Side-chain changes in a minibinder against FlgN

The target is the FlgN protein from Syntrophomonadaceae, a member of a family of flagellar export chaperones. Its site is a long, mostly helical surface where leucines, isoleucines and phenylalanines lie among charged and polar side chains.

Target sequence: MEKLLQDFIETIAKQNQVLERLAALGQEKQELIIAGKVRELDSLIQKEGITVSNLDKMEGARFKLQENLAVQLGFKAEEFSAKKLLAWVREGCPELYPALEEVINQLDYCLIRLKAINSHNHELIDQSLVFIGEIQSLFNGDVAGIYSDKGLQSDEFESRPRLNLLDKKI

Starting design, an 81-residue minibinder: MYRRFRRGRRRTMRRIRRVYRYFRNGGRPPDDSDDPDDPVNPENPDNRRLLFEILKLYWIAIPFYILMMLDFVYNLRPLAQ

Predicted starting complex, target first:
Amino acid sequence: MEKLLQDFIETIAKQNQVLERLAALGQEKQELIIAGKVRELDSLIQKEGITVSNLDKMEGARFKLQENLAVQLGFKAEEFSAKKLLAWVREGCPELYPALEEVINQLDYCLIRLKAINSHNHELIDQSLVFIGEIQSLFNGDVAGIYSDKGLQSDEFESRPRLNLLDKKI
Amino acid sequence: MYRRFRRGRRRTMRRIRRVYRYFRNGGRPPDDSDDPDDPVNPENPDNRRLLFEILKLYWIAIPFYILMMLDFVYNLRPLAQ
């Protein structure tokens, strides 16, 4: 039991390291998107793909350990959660409770942070794709289409807050 | 629920790899000036758009992992059906 729990704690700790790496890559990606540095973005995408593959492996390992823990604790798989595990460990294995609590708290922080970074990058990429579409429309001689789409807000800054192309829509 | 999530994740990763391989192999109109040794230029506007589409697909995979781990932390399974 204690060894299985130690392995579970270690797996979460490794997942936290991978999530931090994903967050760092996500922040670097923001700068490259804004600067339009496509070649550097290509290199970063390769690193991100490797890191996501590592996360996939660790998630598989976590689920396997979680199934084994659930069997030994008498939990059904759908009942297994960090909260129930922490409650049991506090009474049944108090020496491991601080370590388990720490990696779970860090996991929560890492997930919230990565979610925010990922959402922001989504907005930046959508903005970049719109800009590319506008340039391509000009090269294709679709100037009349630009007028009809924008309603000729020729230079309107107020339209930007109302365009809301960032995220809100979808 | 875990089995359905794994299947969706695997399909997403295959799609990402296929699109990325297409981009790296010059999936674009023939702009080779009859020189087969010319490398794919990521500065080309068509390649830039494809690169950004690849970026969008990657962040679909990341939210799946975030959701799985948040389910462990917060027990979201009834909501994930």
């Amino acid at each position: 039991m204690e060894k299985l729990l130690q392995d579970f704690i270690e797996t979460i700790a490794k997942q936290n390291q991978v999530l931090e790496r994903l967050a760092a890559l996500g922040q670097e990606k923001q700068e490259l998107i804004i600067a339009g540095k496509v070649r550097e973005l290509d290199s970063l995408i390769q690193k991100e793909g490797i890191t996501v593959s590592n996360l996939d492996k660790m998630e598989g390992a976590r689920f396997k350990l979680q199934e084994n823990l659930a069997v030994q604790l008498g939990f059904k798989a759908e009942e297994f959660s960090a909260k129930k595990l922490l409650a049991w460990v506090r009474e049944g294995c108090p020496e491991l409770y601080p370590a388990l609590e720490e990696v779970i708290n860090q996991l929560d922080y890492c997930l919230i942070r990565l979610k925010a970074i990922n959402s922001h990058n989504h907005e930046l990429i959508d903005q970049s794709l719109v800009f590319i579409g506008e340039i391509q429309s000009l090269f294709n001689g679709d100037v009349a289409g630009i007028y009809s789409d924008k309603g000729l807000q020729s230079d309107e800054f107020e339209s930007r807050p109302r365009l809301n192309l960032l995220d809100k829509k979808i | 629920m875990y089995r359905r999530f794994r299947r969706g994740r695997r399909r997403t990763m295959r799609r990402i790899r296929r699109v990325y391989r297409y981009f790296r192999n010059g999936g674009r109109p023939p702009d080779d000036s009859d020189d087969p040794d010319d490398p794919v230029n990521p500065e080309n506007p068509d390649n830039r758009r494809l690169l950004f589409e690849i970026l969008k697909l990657y962040w679909i995979a990341i939210p799946f992992y975030i959701l799985m781990m948040l389910d462990f932390v917060y027990n979201l399974r009834p909501l994930a059906q």

All structures and binding changes described here are computed predictions, with no laboratory measurement behind them.

The binder has two main helices joined by a loop. Helix 1 runs past target residues from Phe63 to Asp42, and helix 2 runs back from target Ile132 toward target Phe8, ending in a short tail. Each mutant is made from the incumbent, the best design so far, and is compared with it.

We begin with Phe23→Tyr in helix 1, which is far more likely to bind than the starting design, by the model. The phenylalanine only grazes target Asp42, whereas the tyrosine rests against it and forms a hydrogen bond. A hydroxyl is a good donor for a carboxylate, which plausibly explains the gain. Elsewhere, binder Tyr2 gains a hydrogen bond to target Glu59, while binder Tyr20 loses those to target Asp42 and Gln46. This mutant becomes the incumbent, and Tyr23 is carried forward.

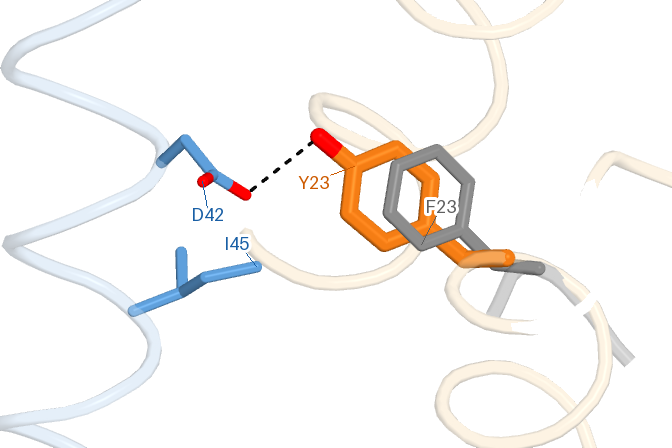
Phe23→Tyr beside target Asp42 and Ile45, with the old binder laid onto the new pose, the old side chain gray, the new one orange and target residues blue. Only one of the repeated predictions is pictured each time, with dashes for its possible hydrogen bonds; the text follows the consensus of the predictions, so the two can differ.

With Leu50→Val/Leu51→Phe/Arg77→His, the model makes binding far less likely. Binder positions 50 and 77 have no lasting contact before or after. Leu51, in helix 2, sits against target Leu41 and Ile45, and phenylalanine keeps neither contact. The binder shifts, and its Tyr23 loses the bond to target Asp42. The rigid ring may fit this patch poorly, though the three mutations cannot be judged separately.

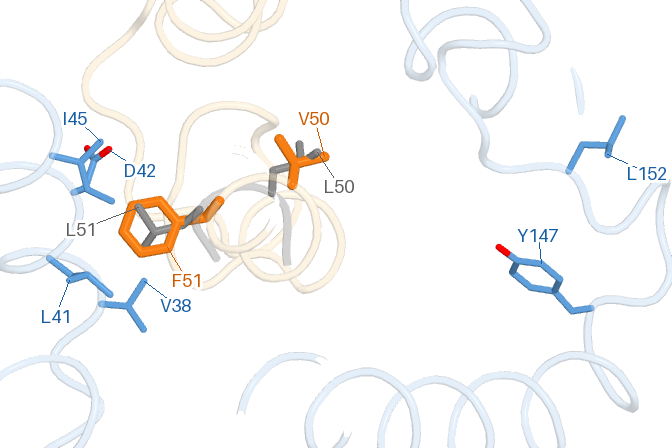
Leu51→Phe and Leu50→Val, with target Val38, Leu41, Asp42 and Ile45.

Tyr58→Asn, midway along helix 2, is predicted to be much less likely to bind. The tyrosine lies over target Glu48, Gly49 and Val52. Asparagine instead hydrogen-bonds to target Lys29 and makes a backbone hydrogen bond with target Asn118, with the binder docked differently. Glycine leaves a hollow in a helix surface, and a broad ring probably covers it better than a small amide does.

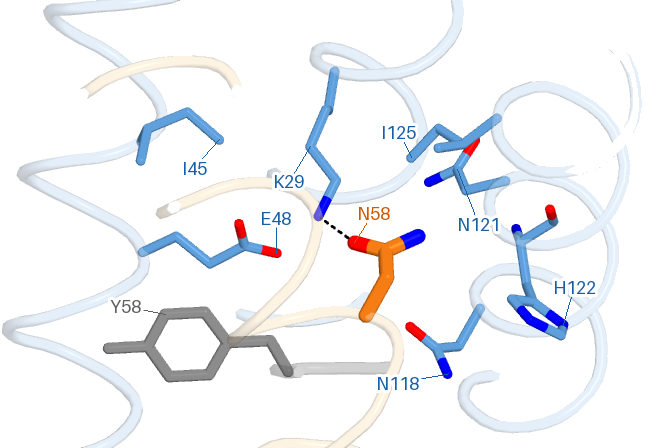
Tyr58→Asn among target Lys29, Glu48 and Asn118.

Met13→Gln/Leu50→Val/Tyr74→Arg sharply lowers the modelled likelihood of binding. In helix 1, glutamine gives up the methionine's contact with target Val52, while binder Val50 now touches target Asp42. At the end of helix 2, Arg74 replaces the tyrosine's hydrogen bond to target Asp108 with a salt bridge and reaches target Ile112. The pose moves. An exposed salt bridge may not repay lost nonpolar packing, but no single cause is isolated.

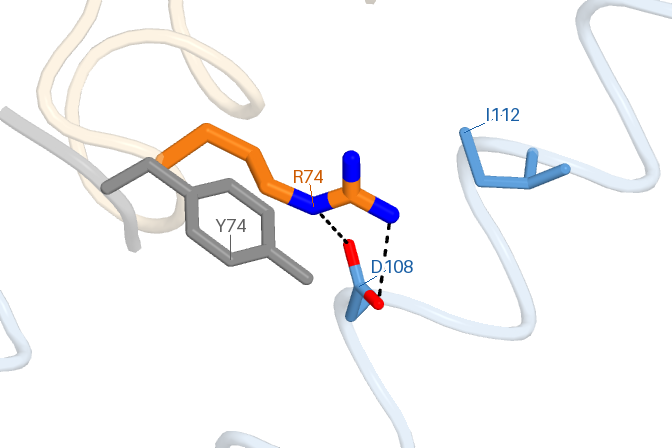
Tyr74→Arg next to target Asp108 and Ile112.

The model rates Arg24→Asn/Tyr74→Phe/Asn75→Leu far less likely to bind. It cannot place this mutant reliably, so we can reason only from the old contacts. Binder Arg24 pairs with target Asp42, binder Tyr74 hydrogen-bonds to target Asp108, and Asn75 in the tail touches target Ser81. The mutations remove a charge, a hydroxyl and an amide, and any of these losses could matter.

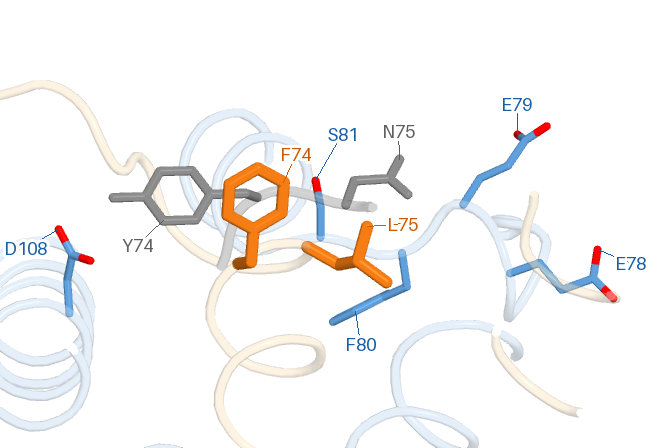
Asn75→Leu and Tyr74→Phe laid onto the incumbent's pose, near target Ser81 and Asp108.

Arg24→Lys/Arg48→Phe/Lys56→His is also far less likely to bind, by the model. Lys24 keeps the salt bridge to target Asp42, and Phe48 keeps the arginine's contacts with target Val38 and Ile132. The clearest local change is in helix 2, where Lys56 lies along target Ile125 and Leu129 and pairs with target Asp126. Histidine, shorter and mostly neutral, hardly reaches that area in the shifted pose, which may contribute to the drop.

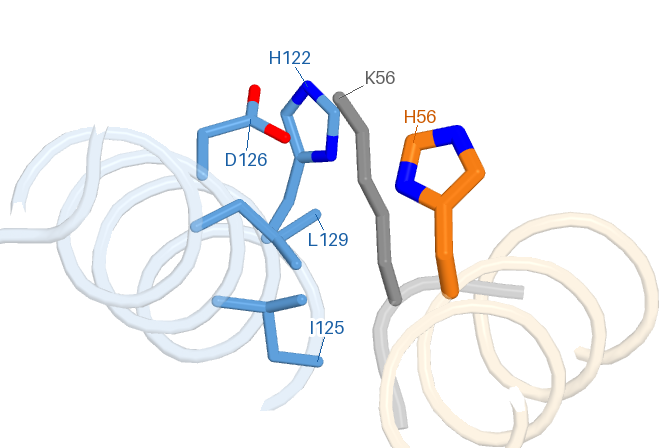
Lys56→His facing target His122, Ile125, Asp126 and Leu129.

For Tyr65→Ile in helix 2, predicted binding becomes much less likely. The tyrosine contacts target Val52, Leu55 and Asp56, and hydrogen-bonds to the aspartate. Isoleucine still touches target Leu55 and Asp56 but loses the rest, and the binder shifts. The lost contacts may matter, or the trouble may be shape: isoleucine branches close to the backbone, which restricts its packing in a helix.

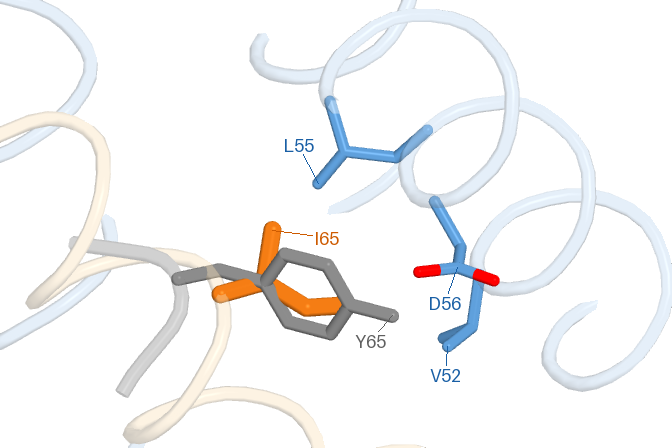
Tyr65→Ile against target Val52, Leu55 and Asp56.

Arg15→Met/Arg49→Leu/Phe52→Thr leaves the design far less likely to bind in the model. Binder position 15 stays out of the interface. Early in helix 2, Arg49 touches target Ile132 and hydrogen-bonds to target Gln136, while leucine does neither. Binder Phe52 nestles among target Ile33, Leu41, Ser128, Leu129 and Ile132, of which threonine merely brushes Leu129. Vacating this largely nonpolar pocket is a plausible cost, though it is not tested alone.

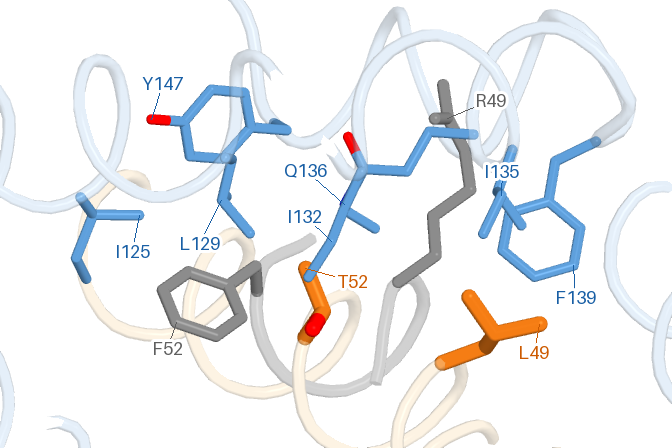
Phe52→Thr and Arg49→Leu, with target Leu129, Ile132 and Gln136.

The binder mutation Leu55→Asp makes binding far less likely, by the model. This helix 2 leucine fits among target Lys29, Ile45 and Ile125. With aspartate the binder adopts another arrangement, in which the new residue hydrogen-bonds to target His122 and touches target Leu129. The likely reason is the cost of stripping water from a carboxylate to bury it between isoleucines.

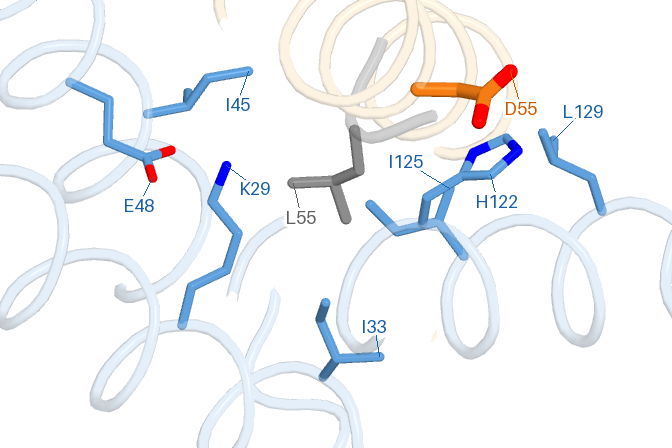
Binder Leu55→Asp, with target Lys29, Ile45, His122, Ile125 and Leu129.

Pro45→Leu, at the start of helix 2, comes out of the model much less likely to bind. Proline has no stable target contact, and leucine only skims target Gln136, so the direct contacts do not explain the result. The pose does shift, and proline may help set the geometry where the loop enters the helix.

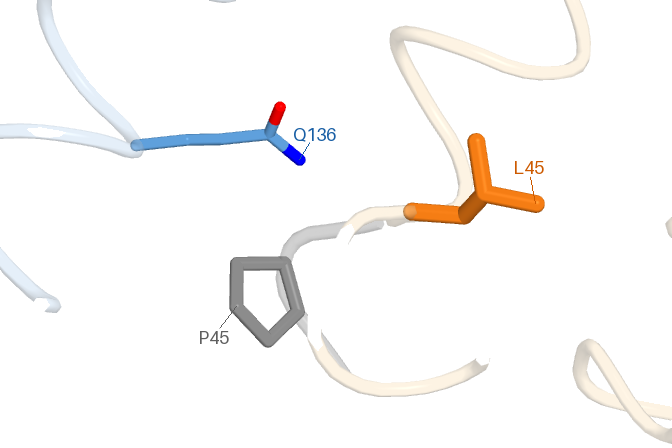
Pro45→Leu near target Gln136, with the old binder laid onto the new pose.

Tyr22→Glu/Tyr58→Phe/Ile62→Leu is about as likely to bind as the incumbent, by the model. Binder position 22 is out of contact either way. Phe58 covers target Glu48, Gly49 and Val52 just as tyrosine does, suggesting that the ring matters more than the hydroxyl. Binder Leu62 keeps target Asn118 but loses target Leu22 and Leu114, and binder Phe72 loses some packing as the pose moves. None of these mutations is carried forward.

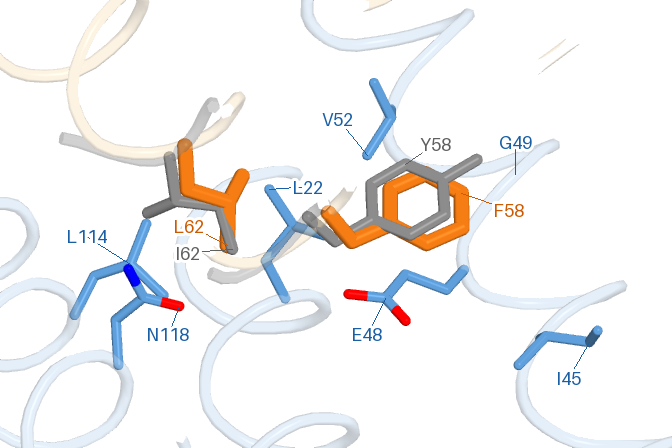
Tyr58→Phe and Ile62→Leu, with target Leu22, Gly49, Val52, Leu114 and Asn118.

The model finds Tyr58→Phe/Pro63→Asp/Phe72→Tyr less likely to bind. Phe58 again preserves the ring's contacts, and Asp63 forms a salt bridge with target Lys115 where proline scarcely meets the target. Near the end of helix 2, Phe72 occupies a pocket that includes target Phe8, Ile12, Phe80, Ile104 and Leu107. Tyrosine keeps the backbone hydrogen bond to target Ala82 and picks up target Gln66, but loses target Ile12, Ile104 and Leu107. Its hydroxyl may be unwelcome in that nonpolar lining, although Asp63 could also be responsible.

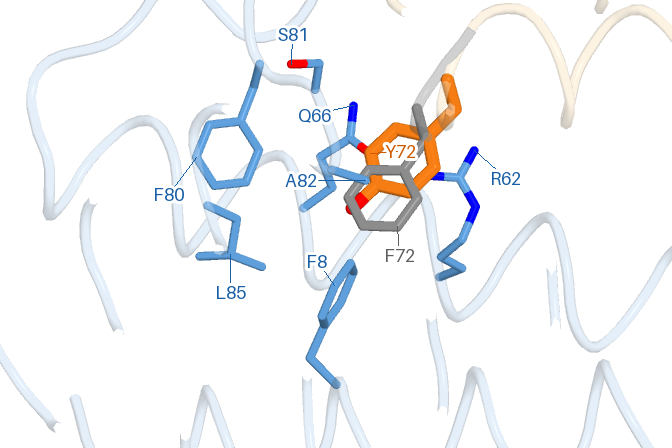
Phe72→Tyr among target Phe8, Arg62, Gln66, Phe80 and Ala82.

With Arg15→Glu/Glu53→Phe/Asn75→Leu, binding is predicted to be far less likely, and no trustworthy pose emerges. In the incumbent, Arg15 has no regular target partner, Glu53 leans on target Leu129, and Asn75 touches target Ser81. These modest contacts do not explain so large a drop. Both mutants containing Leu75 fare badly, but each carries other mutations.

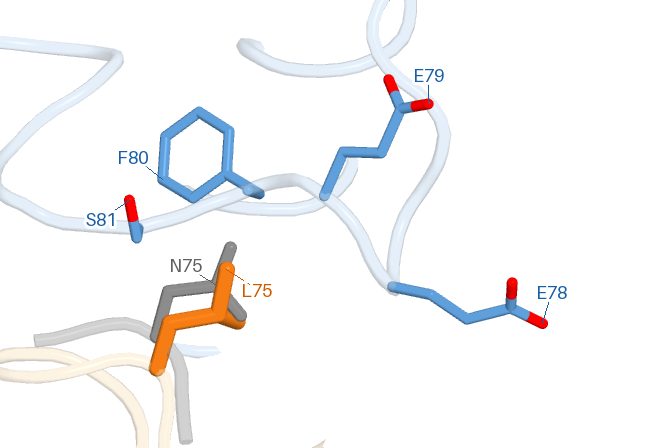
Asn75→Leu beside target Glu78, Glu79, Phe80 and Ser81.

Tyr2→Met/Lys56→Leu/Phe72→Tyr is much less likely to bind, according to the model, which leaves its placement uncertain. Methionine cannot reproduce the hydrogen bond from binder Tyr2 to target Glu59, and leucine cannot form the salt bridge to target Asp126. Tyr72 again adds a hydroxyl to the ring that fills the pocket by target Phe8. The cost cannot be divided among the three sites.

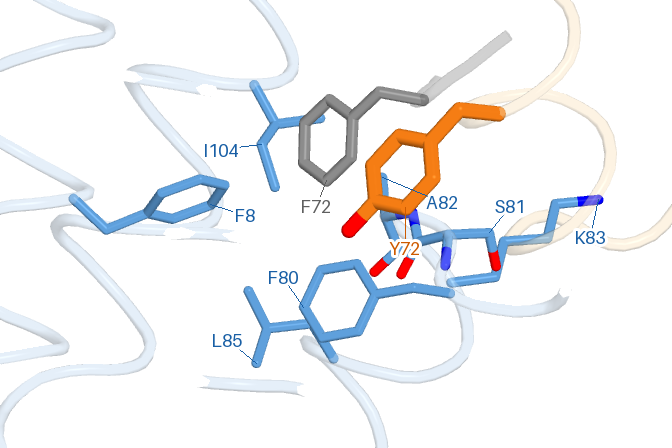
Phe72→Tyr laid onto the incumbent's pose, with target Phe8, Phe80, Ala82 and Ile104.

For Arg24→Lys/Leu55→Arg/Asn75→Asp, the computed likelihood of binding falls steeply, again without a dependable structure. Lysine retains the charge that pairs with target Asp42, while Asp75 adds a negative charge near target Ser81. Arg55 puts a long, charged side chain where leucine meets target Ile45 and Ile125. Together with the aspartate mutant, this is consistent with binder position 55 needing a nonpolar residue.

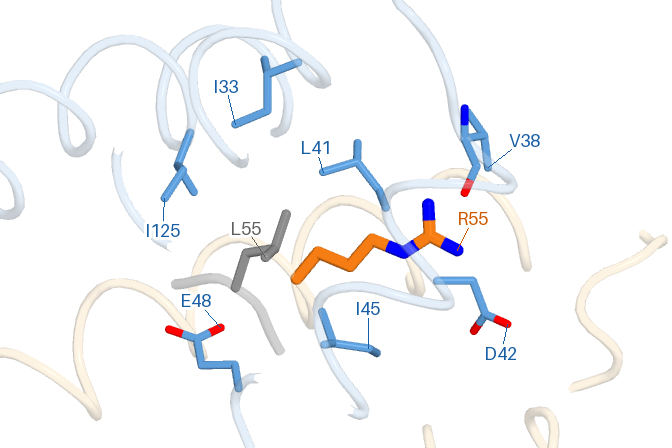
Binder Leu55→Arg laid onto the incumbent's pose, with target Leu41, Ile45 and Ile125.

Ile62→Tyr makes the design far less likely to bind, by the model. This helix 2 isoleucine contacts target Leu22, Leu114 and Asn118. Tyrosine loses the first of these, adds target Val52 and hydrogen-bonds to target Glu48, while the binder shifts. The ring is probably too bulky for the original seat, so a new hydrogen bond need not signal a better fit.

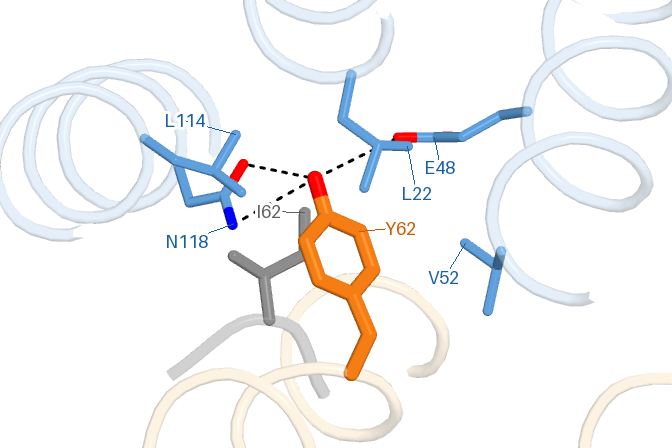
Ile62→Tyr among target Leu22, Glu48, Val52, Leu114 and Asn118.

The model judges Met69→Gln, further along helix 2, far less likely to bind. Methionine reaches among target Gln15, Leu19, Leu55 and Leu111, whereas the mutant has no pose reliable enough to inspect. The two side chains are similar in length, so polarity is the probable cause: leucine side chains offer an amide no hydrogen-bond partners.

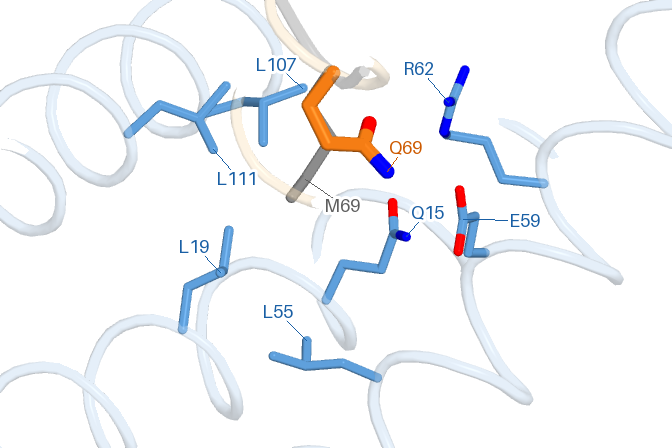
Met69→Gln, with target Gln15, Leu19, Leu55 and Leu111.

Arg9→Phe/Leu50→Met/Tyr65→Leu is more likely to bind, by the model. In helix 1, Phe9 trades the arginine's salt bridge with target Asp56 for packing against target Val52 and Asp56. Binder position 50 remains out of contact. Binder Leu65 keeps target Leu55 and Asp56 but gives up target Val52 and the hydrogen bond, just as isoleucine does, so those losses alone cannot decide the outcome. Leucine may suit the helix better, or Phe9 may compensate by covering target Val52. No mutation can take sole credit, and all three pass into the new incumbent.

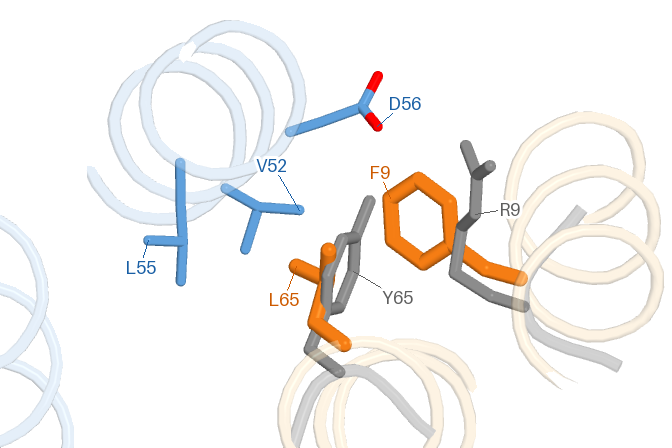
Tyr65→Leu and Arg9→Phe, with target Val52, Leu55 and Asp56.

The best design of the series is therefore Arg9→Phe/Phe23→Tyr/Leu50→Met/Tyr65→Leu, which the model finds far more likely to bind than the starting design.

Final sequence: MYRRFRRGFRRTMRRIRRVYRYYRNGGRPPDDSDDPDDPVNPENPDNRRMLFEILKLYWIAIPFLILMMLDFVYNLRPLAQ

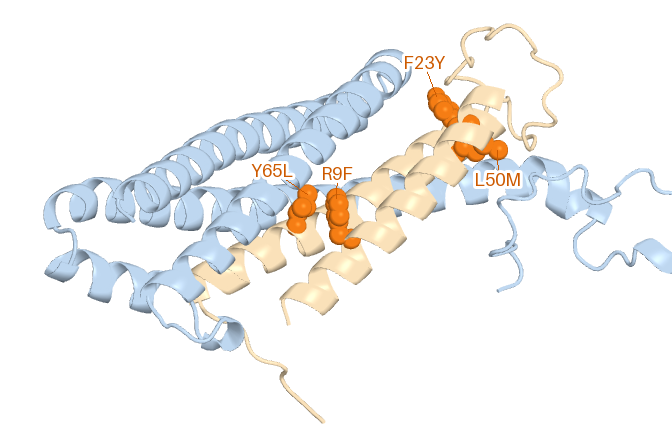
The whole final complex, with the target pale blue, the binder pale orange and the side chains that differ from the start as orange spheres.

Against this target, the predictions favor a long nonpolar face on binder helix 2. Phe52 fills the pocket by target Leu41 and Ile132, and Phe72 fills the one by target Phe8. Between them, the preferred binder residues are leucine at 51 and 55, an aromatic ring at 58 over target Gly49, a medium aliphatic side chain at 62, and methionine at 69 among the target's leucines. Binder Leu65 is favored in the company of Phe9 and Met50.

Around that face, the favored designs meet the target's acidic residues with donors and positive charge. The clearest case is binder Tyr23 with target Asp42. Binder Tyr2, Lys56 and Tyr74 pair with target Glu59, Asp126 and Asp108 respectively, though they are changed only in combinations. The predictions argue against charge at binder position 55, an amide at 58 or 69, a bulky ring at 62, isoleucine at 65 and leucine in place of Pro45. Less certainly, they also disfavor shrinking Phe52 or adding a hydroxyl to Phe72.